Side-chain changes in a minibinder against a Bacteroidales Pvc16 N-terminal domain-containing protein

The target was the Pvc16 N-terminal domain-containing protein from Bacteroidales.

Target sequence: MIRKILTYYAGRLDEYLGRTHRQPEGLAMVGLIGTAAEETPNKLVVSLVNLEKEATGDSVYMRSTSGNYAGTLAPLLLNMHIMLAAVYESKRYADSLSVLSDTLEFIQSMPRFETEGHRYTVELVPMSTMDLHNIWTTMGGQYHPSVICKVRGLVIDSGTLVSGSTAAQGNEVSV

Starting binder sequence: SKSEELMARFAEYLAGRAREIAQSPDGGKFTDAARFKIINEFMKFFEEADDEDDDRLIRMFMAAFAKLEANN

A model of the two together, with the target as the first chain:
Amino acid sequence: MIRKILTYYAGRLDEYLGRTHRQPEGLAMVGLIGTAAEETPNKLVVSLVNLEKEATGDSVYMRSTSGNYAGTLAPLLLNMHIMLAAVYESKRYADSLSVLSDTLEFIQSMPRFETEGHRYTVELVPMSTMDLHNIWTTMGGQYHPSVICKVRGLVIDSGTLVSGSTAAQGNEVSV
Amino acid sequence: SKSEELMARFAEYLAGRAREIAQSPDGGKFTDAARFKIINEFMKFFEEADDEDDDRLIRMFMAAFAKLEANN
């Protein structure tokens, strides 16, 4: 699930960057940052930096396929925090800023997307200079121009069948 | 099987990190540094896994984080 979401998003970003930079592919990827990365890719890297449970701790998702209600379903509602980092060699710093600027335009242009029948939202997260520095220091290696986004809409389901109220409502969450 | 070996390796990694955190001079605090290291390793396991293992890996990861956060 997470790999497919990030791969889809990076692929859409790659298409966008390709049109802007006259390079049809190879401008964005999913990968690791810091010392965990094997090499400097000279690309926009989409990397997971946190998973958090949606702040709805007293909410329970219910799924019904019939008119009867028999149990409780407790799916995980997750937010992803992702870093979009222009990881370039230092001699290509100007390229990294250009790619990051275009990446910011892409984020604004596609605040929602759908893949495999599931809908997600993407928004920039305000990050202090200190917080960004802490992430890069923790992961080791050189700082690169980067932003953090929050992806909402992840649901990890038990797959348990639940009998409950009318199916016309489907899966829906109030926070 | 490969799937069970992968799950066992990830469980062992998480247990090892929990022990390191518990034995740290900080009195077992789950710091941001520890969080990011575990996330990076999770992503490596996630890259190795087949799609059918995704939910199991995510559940193991979130359970480990919930336990570590509760000890703060």
């Amino acid at each position: 699930m997470i790999r497919k979401i990030l791969t889809y998003y990076a692929g859409r970003l790659d298409e966008y960057l390709g049109r802007t930079h006259r390079q049809p592919e190879g401008l964005a990827m999913v990968g690791l940052i810091g010392t965990a990365a094997e090499e400097t890719p000279n690309k926009l890297v989409v990397s997971l930096v946190n998973l958090e449970k949606e702040a709805t701790g007293d909410s329970v998702y219910m799924r019904s396929t019939s008119g009867n209600y028999a149990g409780t379903l407790a799916p995980l509602l997750l937010n992803m925090h992702i870093m979009l980092a222009a990881v370039y060699e230092s001699k290509r710093y100007a390229d990294s800023l250009s790619v990051l600027s275009d990446t910011l335009e892409f984020i604004q242009s596609m605040p929602r997307f759908e893949t495999e029948g599931h809908r997600y939202t993407v928004e920039l997260v305000p990050m202090s200079t200190m917080d960004l520095h802490n992430i890069w220091t923790t992961m080791g290696g050189q700082y690169h121009p980067s932003v953090i986004c929050k992806v909402r809409g992840l649901v990890i389901d038990s797959g348990t069948l639940v009998s409950g109220s009318t199916a016309a409502q489907g899966n829906e969450v109030s926070v | 099987s490969k799937s069970e070996e992968l799950m066992a390796r990830f469980a062992e990694y998480l247990a090892g990190r929990a022990r390191e955190i518990a034995q740290s001079p900080d009195g077992g605090k789950f710091t941001d540094a520890a969080r990011f290291k575990i996330i990076n390793e999770f992503m490596k396991f996630f890259e190795e896994a087949d799609d059918e293992d995704d939910d199991r890996l995510i559940r193991m990861f979130m359970a480990a984080f919930a336990k570590l956060e509760a000890n703060n």

Every statement about binding here rests on an assessment of predicted structures, so both structures and outcomes were computed rather than measured.

The first mutant changed F to L at position 36, in the binder's second helix. Once this change was made, the predicted interaction stayed about as it was in the starting design, which remained the running best. Neither version could be placed reliably on the target, so there were no contacts to compare.

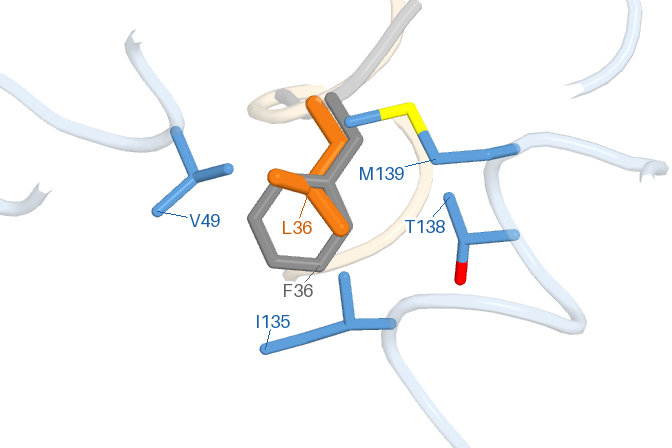
F to L at position 36, with the old side chain in gray, the new one in orange and target residues V49, I135, T138 and M139 in blue. Only one of the repeated predictions is pictured each time, with dashes for its possible hydrogen bonds; the text follows the consensus of the predictions, so the two can differ.

After a change of R to K at position 59, in the third helix, the binder was predicted to bind as before. The swap conserved the positive charge, left the binding mode unresolved and was not kept.

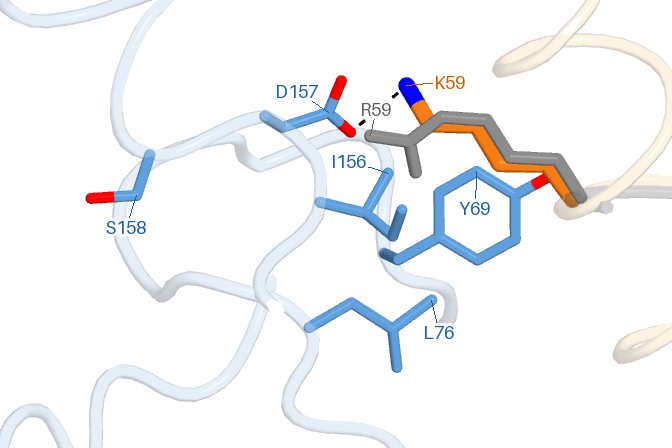
R to K at position 59, with target residues L76, I156, D157 and S158.

The next mutant combined I to V at position 58 with R to M at position 59, and modelled binding was essentially unaffected. Shortening one side chain and removing its neighbour's charge still gave no dependable placement, and the starting design stood.

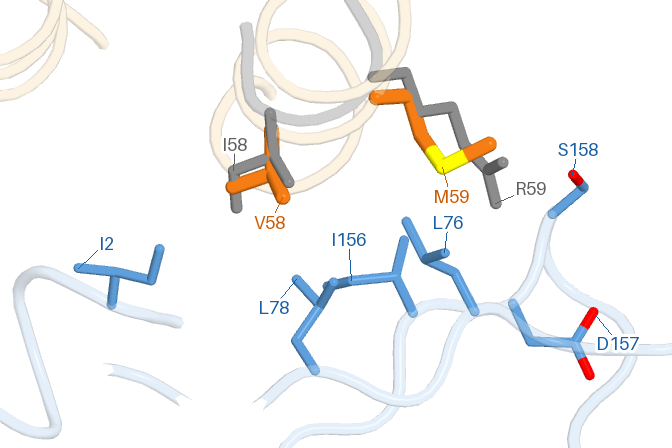
I to V at position 58 and R to M at position 59, with target residues I2, L76, L78 and I156.

Changing I to T at position 58 made the binder tighter in prediction, and this mutant became the running best. The binder now had a defined position, with its T58 resting against target I156. Threonine is branched like isoleucine but smaller and more polar, and either property may have helped the third helix settle.

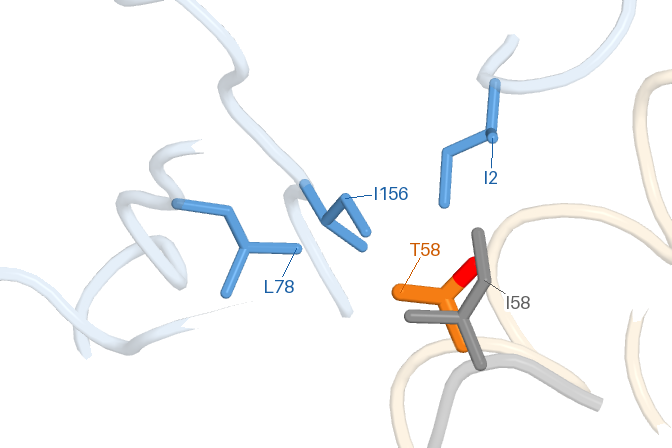
I to T at position 58, with target residues I2, L78 and I156.

With T to Y at position 58, the expected affinity was far lower than that of the running best. Threonine had fitted against target I156, whereas the tyrosine mutant had no clear placement. The ring was probably too bulky for the site, and threonine stayed.

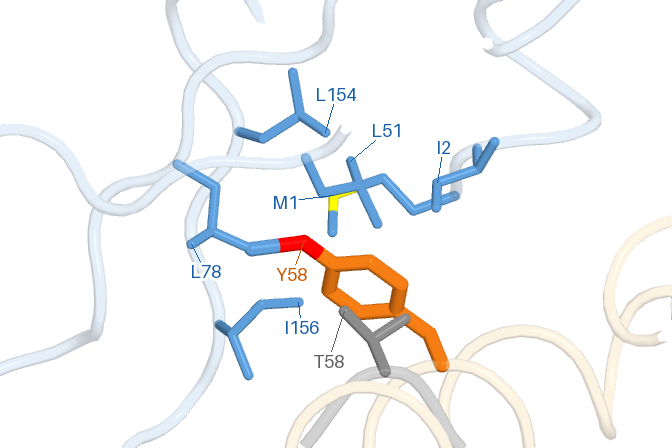
T to Y at position 58, with target residues I2, L51, L78 and I156.

When F to Y at position 61 was introduced in the third helix, the computed verdict was little change in binding. Both rings lay against target L51, so the added hydroxyl seemed tolerated without being useful. The change was not kept.

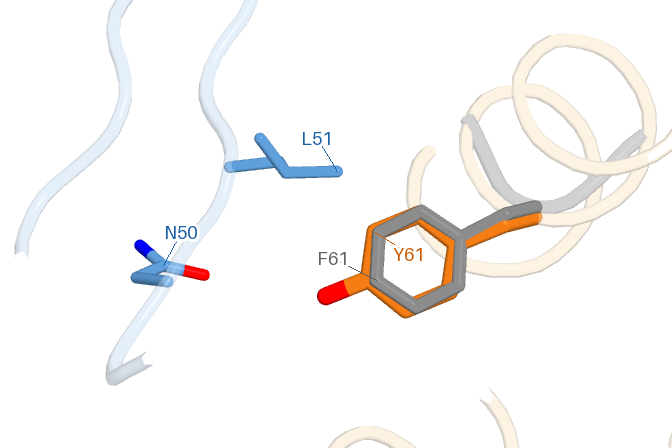
F to Y at position 61, with target residues N50 and L51.

Once R to L at position 35 was made in the second helix, the predicted interaction was undermined. Binder R35 had only grazed target N50, yet the leucine mutant lost its defined placement. So light a contact hardly explained the result, though a side chain able to donate hydrogen bonds may suit the neighbouring asparagine better. Arginine was retained.

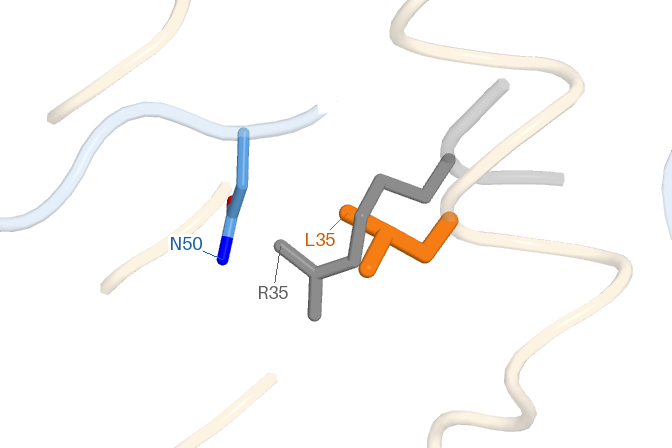
R to L at position 35, with target residue N50.

After M to E at position 62, in the third helix, the binder was expected to bind more loosely. Methionine had nestled against target L51, E52, L76 and L78, while glutamate left the complex uncertain and was rejected. Burying a carboxylate among leucines, beside another acidic residue, was probably costly.

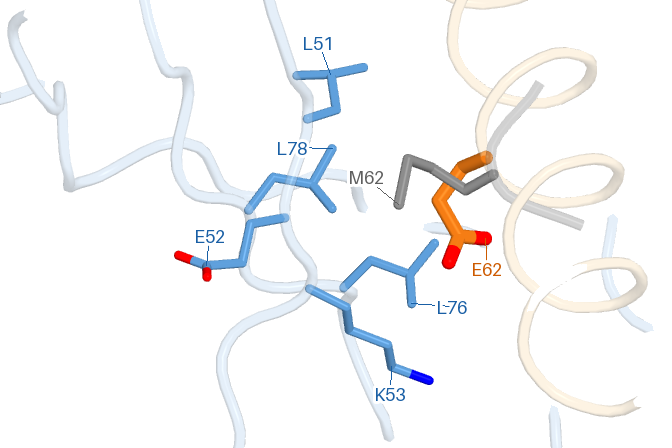
M to E at position 62, with target residues L51, E52, L76 and L78.

As for D to N at position 54 together with D to L at position 55, modelled binding suffered. Early in the third helix, binder D54 had hydrogen-bonded to the backbone of target M1, and binder D55 had leaned on target I156. The mutant could not be positioned reliably and was dropped. Losing negative charge near the target's amino terminus may have mattered, but neither change was tested alone.

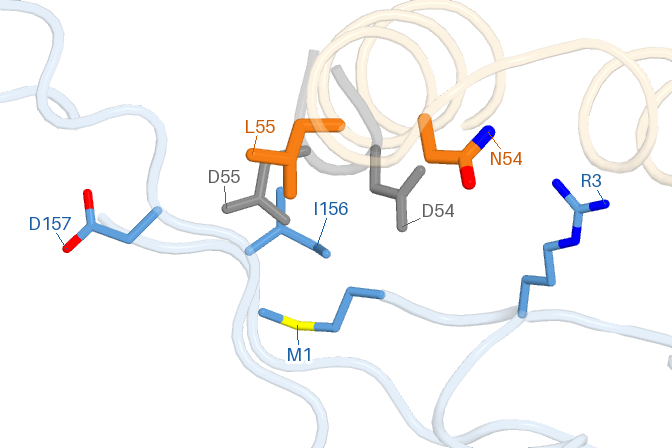
D to N at position 54 and D to L at position 55, with target residues M1, R3, I156 and D157.

Pairing F to Y at position 36 with E to D at position 47, both in the second helix, left the binder neither tighter nor looser in prediction. Tyrosine kept phenylalanine's contacts with target V49, T138 and M139 but lost target I135, and either acid at position 47 only brushed target R3. Binder D51 and D54 gained salt bridges to that arginine without a net benefit, and the pair was not kept.

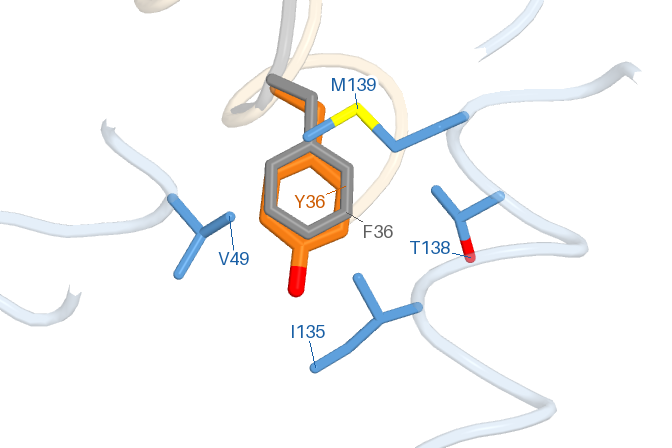
F to Y at position 36, with target residues V49, I135, T138 and M139.

With F to L at position 61, the computed affinity was higher, and this mutant became the running best. Leucine only skimmed target L51, where the ring had pressed against it. Elsewhere, binder I39 gained contact with target L51, binder R35 with target N50 and binder K37 with target T138. Binder F42 lost its contact with target I2, and binder D51 its salt bridge to target K4. Removing the ring may have let the second helix sit closer to the target strand bearing N50 and L51.

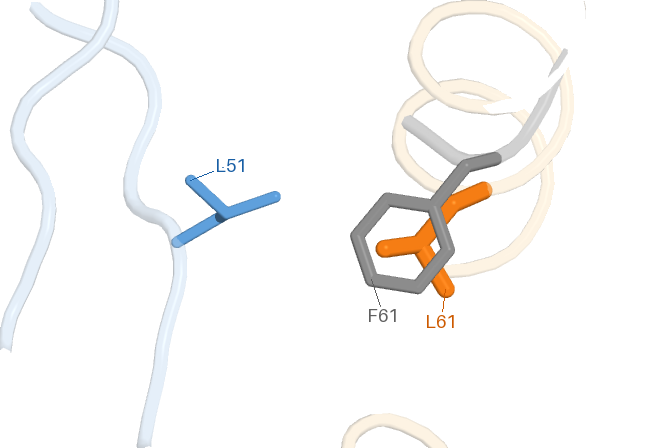
F to L at position 61, with target residue L51.

When I to M at position 39 was introduced in the second helix, the prediction was for about the same binding. Both side chains covered target L48, V49, N50 and L51, suggesting that this strand accepted either hydrophobic shape. Isoleucine stayed.

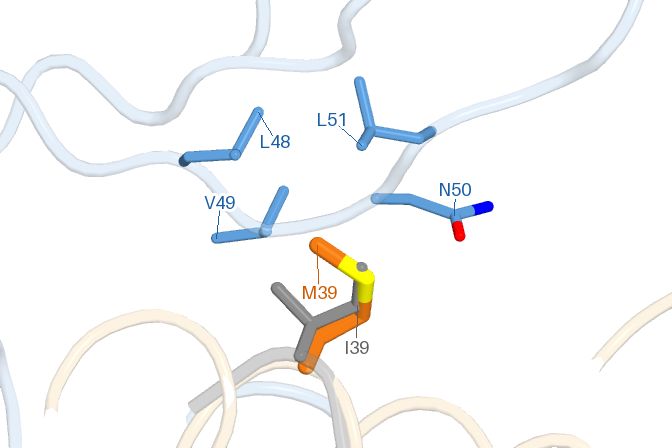
I to M at position 39, with target residues L48, V49, N50 and L51.

Once K to T at position 37 was made in the same helix, the modelled interaction was preserved. The shorter threonine scarcely reached target T138, against which lysine had rested, and binder I39 lost its contact with target L51. Neither contact appeared essential, but the change offered no gain and was set aside.

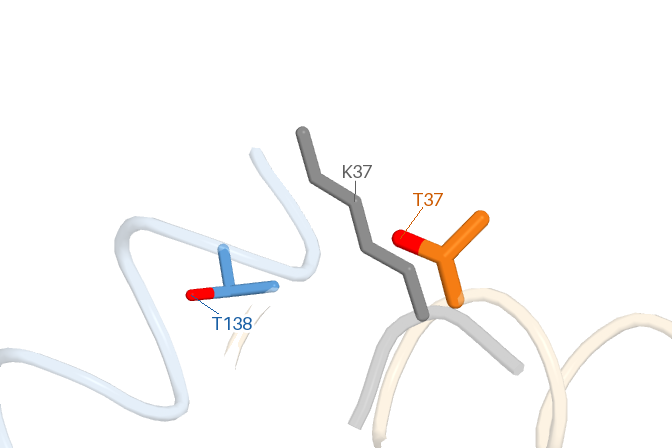
K to T at position 37, with target residue T138.

After E to Q at position 47, the binder was expected to bind as before. Glutamate had made glancing contact with target R3 and L32, and glutamine did so with R3 alone. The charge at this peripheral position seemed to matter little, and the running best stood.

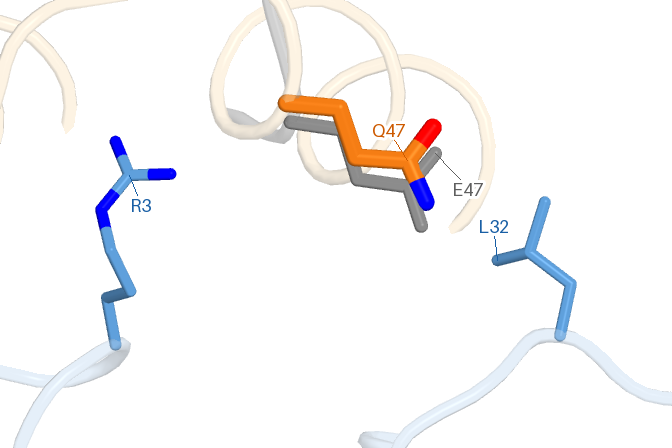
E to Q at position 47, with target residues R3 and L32.

On returning to F to L at position 36, now in a binder carrying T58 and L61, predicted binding improved, and the change was kept. Leucine held the contacts with target V49, I135 and T138 and added target M139, while binder R35 went from resting against target N50 to hydrogen-bonding with it. An aliphatic side chain may have fitted this largely hydrophobic patch better than a ring. The same change had been neutral in the starting design, so its value apparently depended on the rest of the binder being seated.

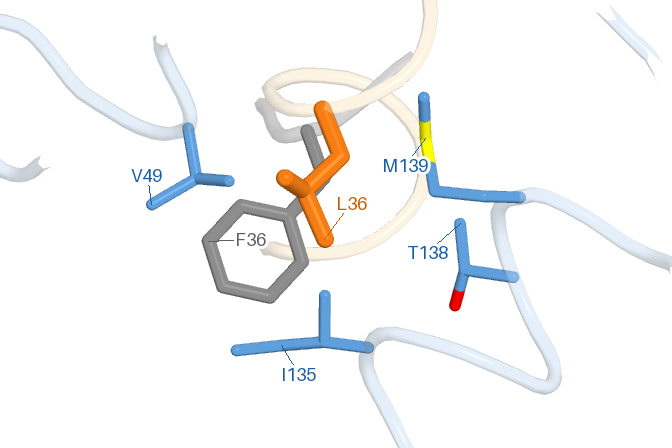
F to L at position 36, with target residues V49, I135, T138 and M139.

Combining F to L at position 42 with F to L at position 46, both in the second helix, made the binder tighter in prediction and gave a new running best. Binder L42 only grazed target L48 and L51, where phenylalanine had lain against L48. Binder L46 kept the contact with target I2 and the backbone hydrogen bond to target R3, but no longer leaned on that arginine. Binder D51 regained its salt bridge to target K4, and binder D54 traded its salt bridge to target R3 for contact with target M1 and a hydrogen bond to its backbone. The smaller side chains may have eased the fit around the target's amino terminus, though neither could be credited alone.

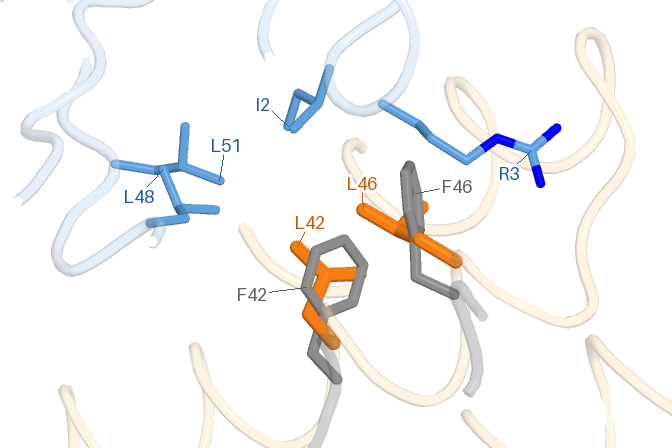
F to L at positions 42 and 46, with target residues I2, R3, L48 and L51.

With T to V at position 58, the expected affinity was lower, and threonine stayed. Valine kept the contact with target I2 but lost target I156, and binder D54 lost its packing against target M1 and its hydrogen bonds to the backbone of target I2 and R3. Since valine and threonine are close in size, the hydroxyl probably helped support this polar arrangement, which would also fit threonine's advantage over isoleucine.

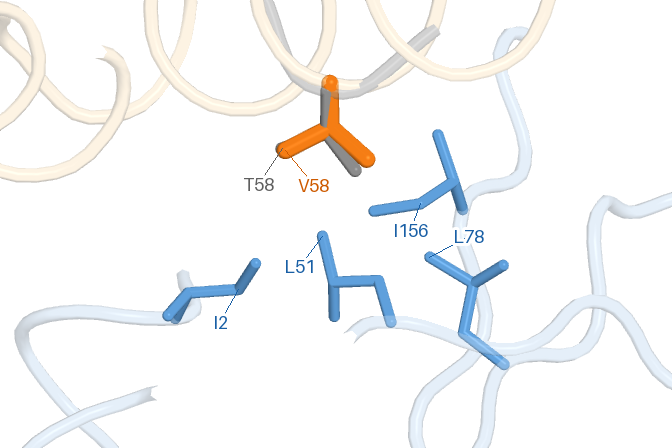
T to V at position 58, with target residues I2, L51, L78 and I156.

When N to I at position 40, in the second helix, was introduced with A to D at position 49, in the following loop, the computed verdict was severe impairment. Binder N40 had rested against target M139, and the backbone of binder A49 had hydrogen-bonded to target R3. The mutant had no trustworthy placement and was discarded. A branched side chain may have fitted poorly, or the added charge may have disturbed an already acidic stretch, but the two effects could not be separated.

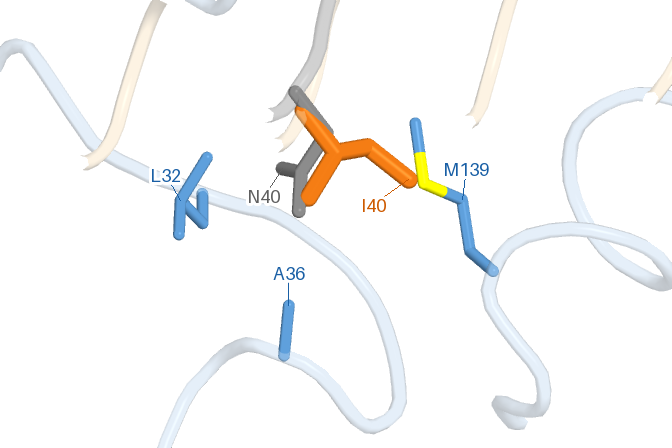
N to I at position 40, with target residues L32, A36 and M139.

The best design overall carried I to T at position 58 and F to L at positions 36, 42, 46 and 61, and was predicted to bind far better than the starting design.

Final binder sequence: SKSEELMARFAEYLAGRAREIAQSPDGGKFTDAARLKIINELMKFLEEADDEDDDRLTRMLMAAFAKLEANN

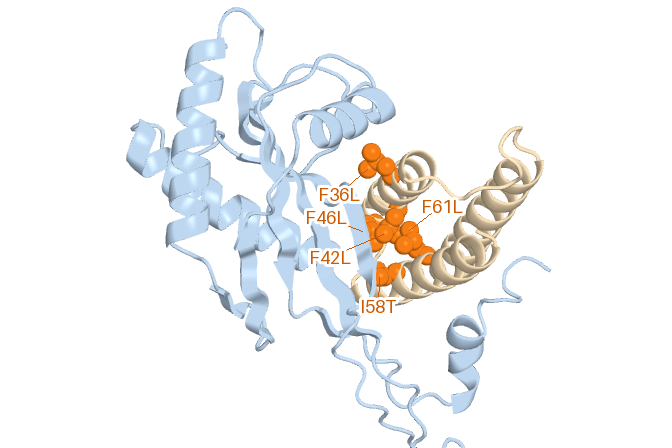
The whole final complex, with the target in pale blue, the binder in pale orange and the side chains that differ from the start as orange spheres.

The predictions favored a binder that presented medium-sized hydrophobic side chains from its second and third helices. Binder L36 met target V49, I135, T138 and M139, and either isoleucine or methionine at binder position 39 covered the target strand from L48 to L51. Binder M43, which was never varied, met target L6, L32 and L48, and binder M62 met target L51, L76 and L78. Leucine was preferred to an aromatic ring at binder position 61, at 36 once the binder was seated, and at 42 and 46 as a pair.

Around this core, the favored design made polar contacts. Binder R35 hydrogen-bonded to target N50 and the backbone of target L51, and binder R59 to the backbone of target I156. Binder D51 formed salt bridges with target R3 and K4, while binder D54 and D55 held the backbone at the target's amino terminus. Binder position 58 did best with the small, polar threonine, whereas positions 37 and 47 tolerated the changes tried. The predictions argued against a bulky or purely hydrophobic residue at binder position 58, an acid at 62 and leucine at 35. They also disfavored replacing both aspartates at 54 and 55, and combining isoleucine at 40 with aspartate at 49.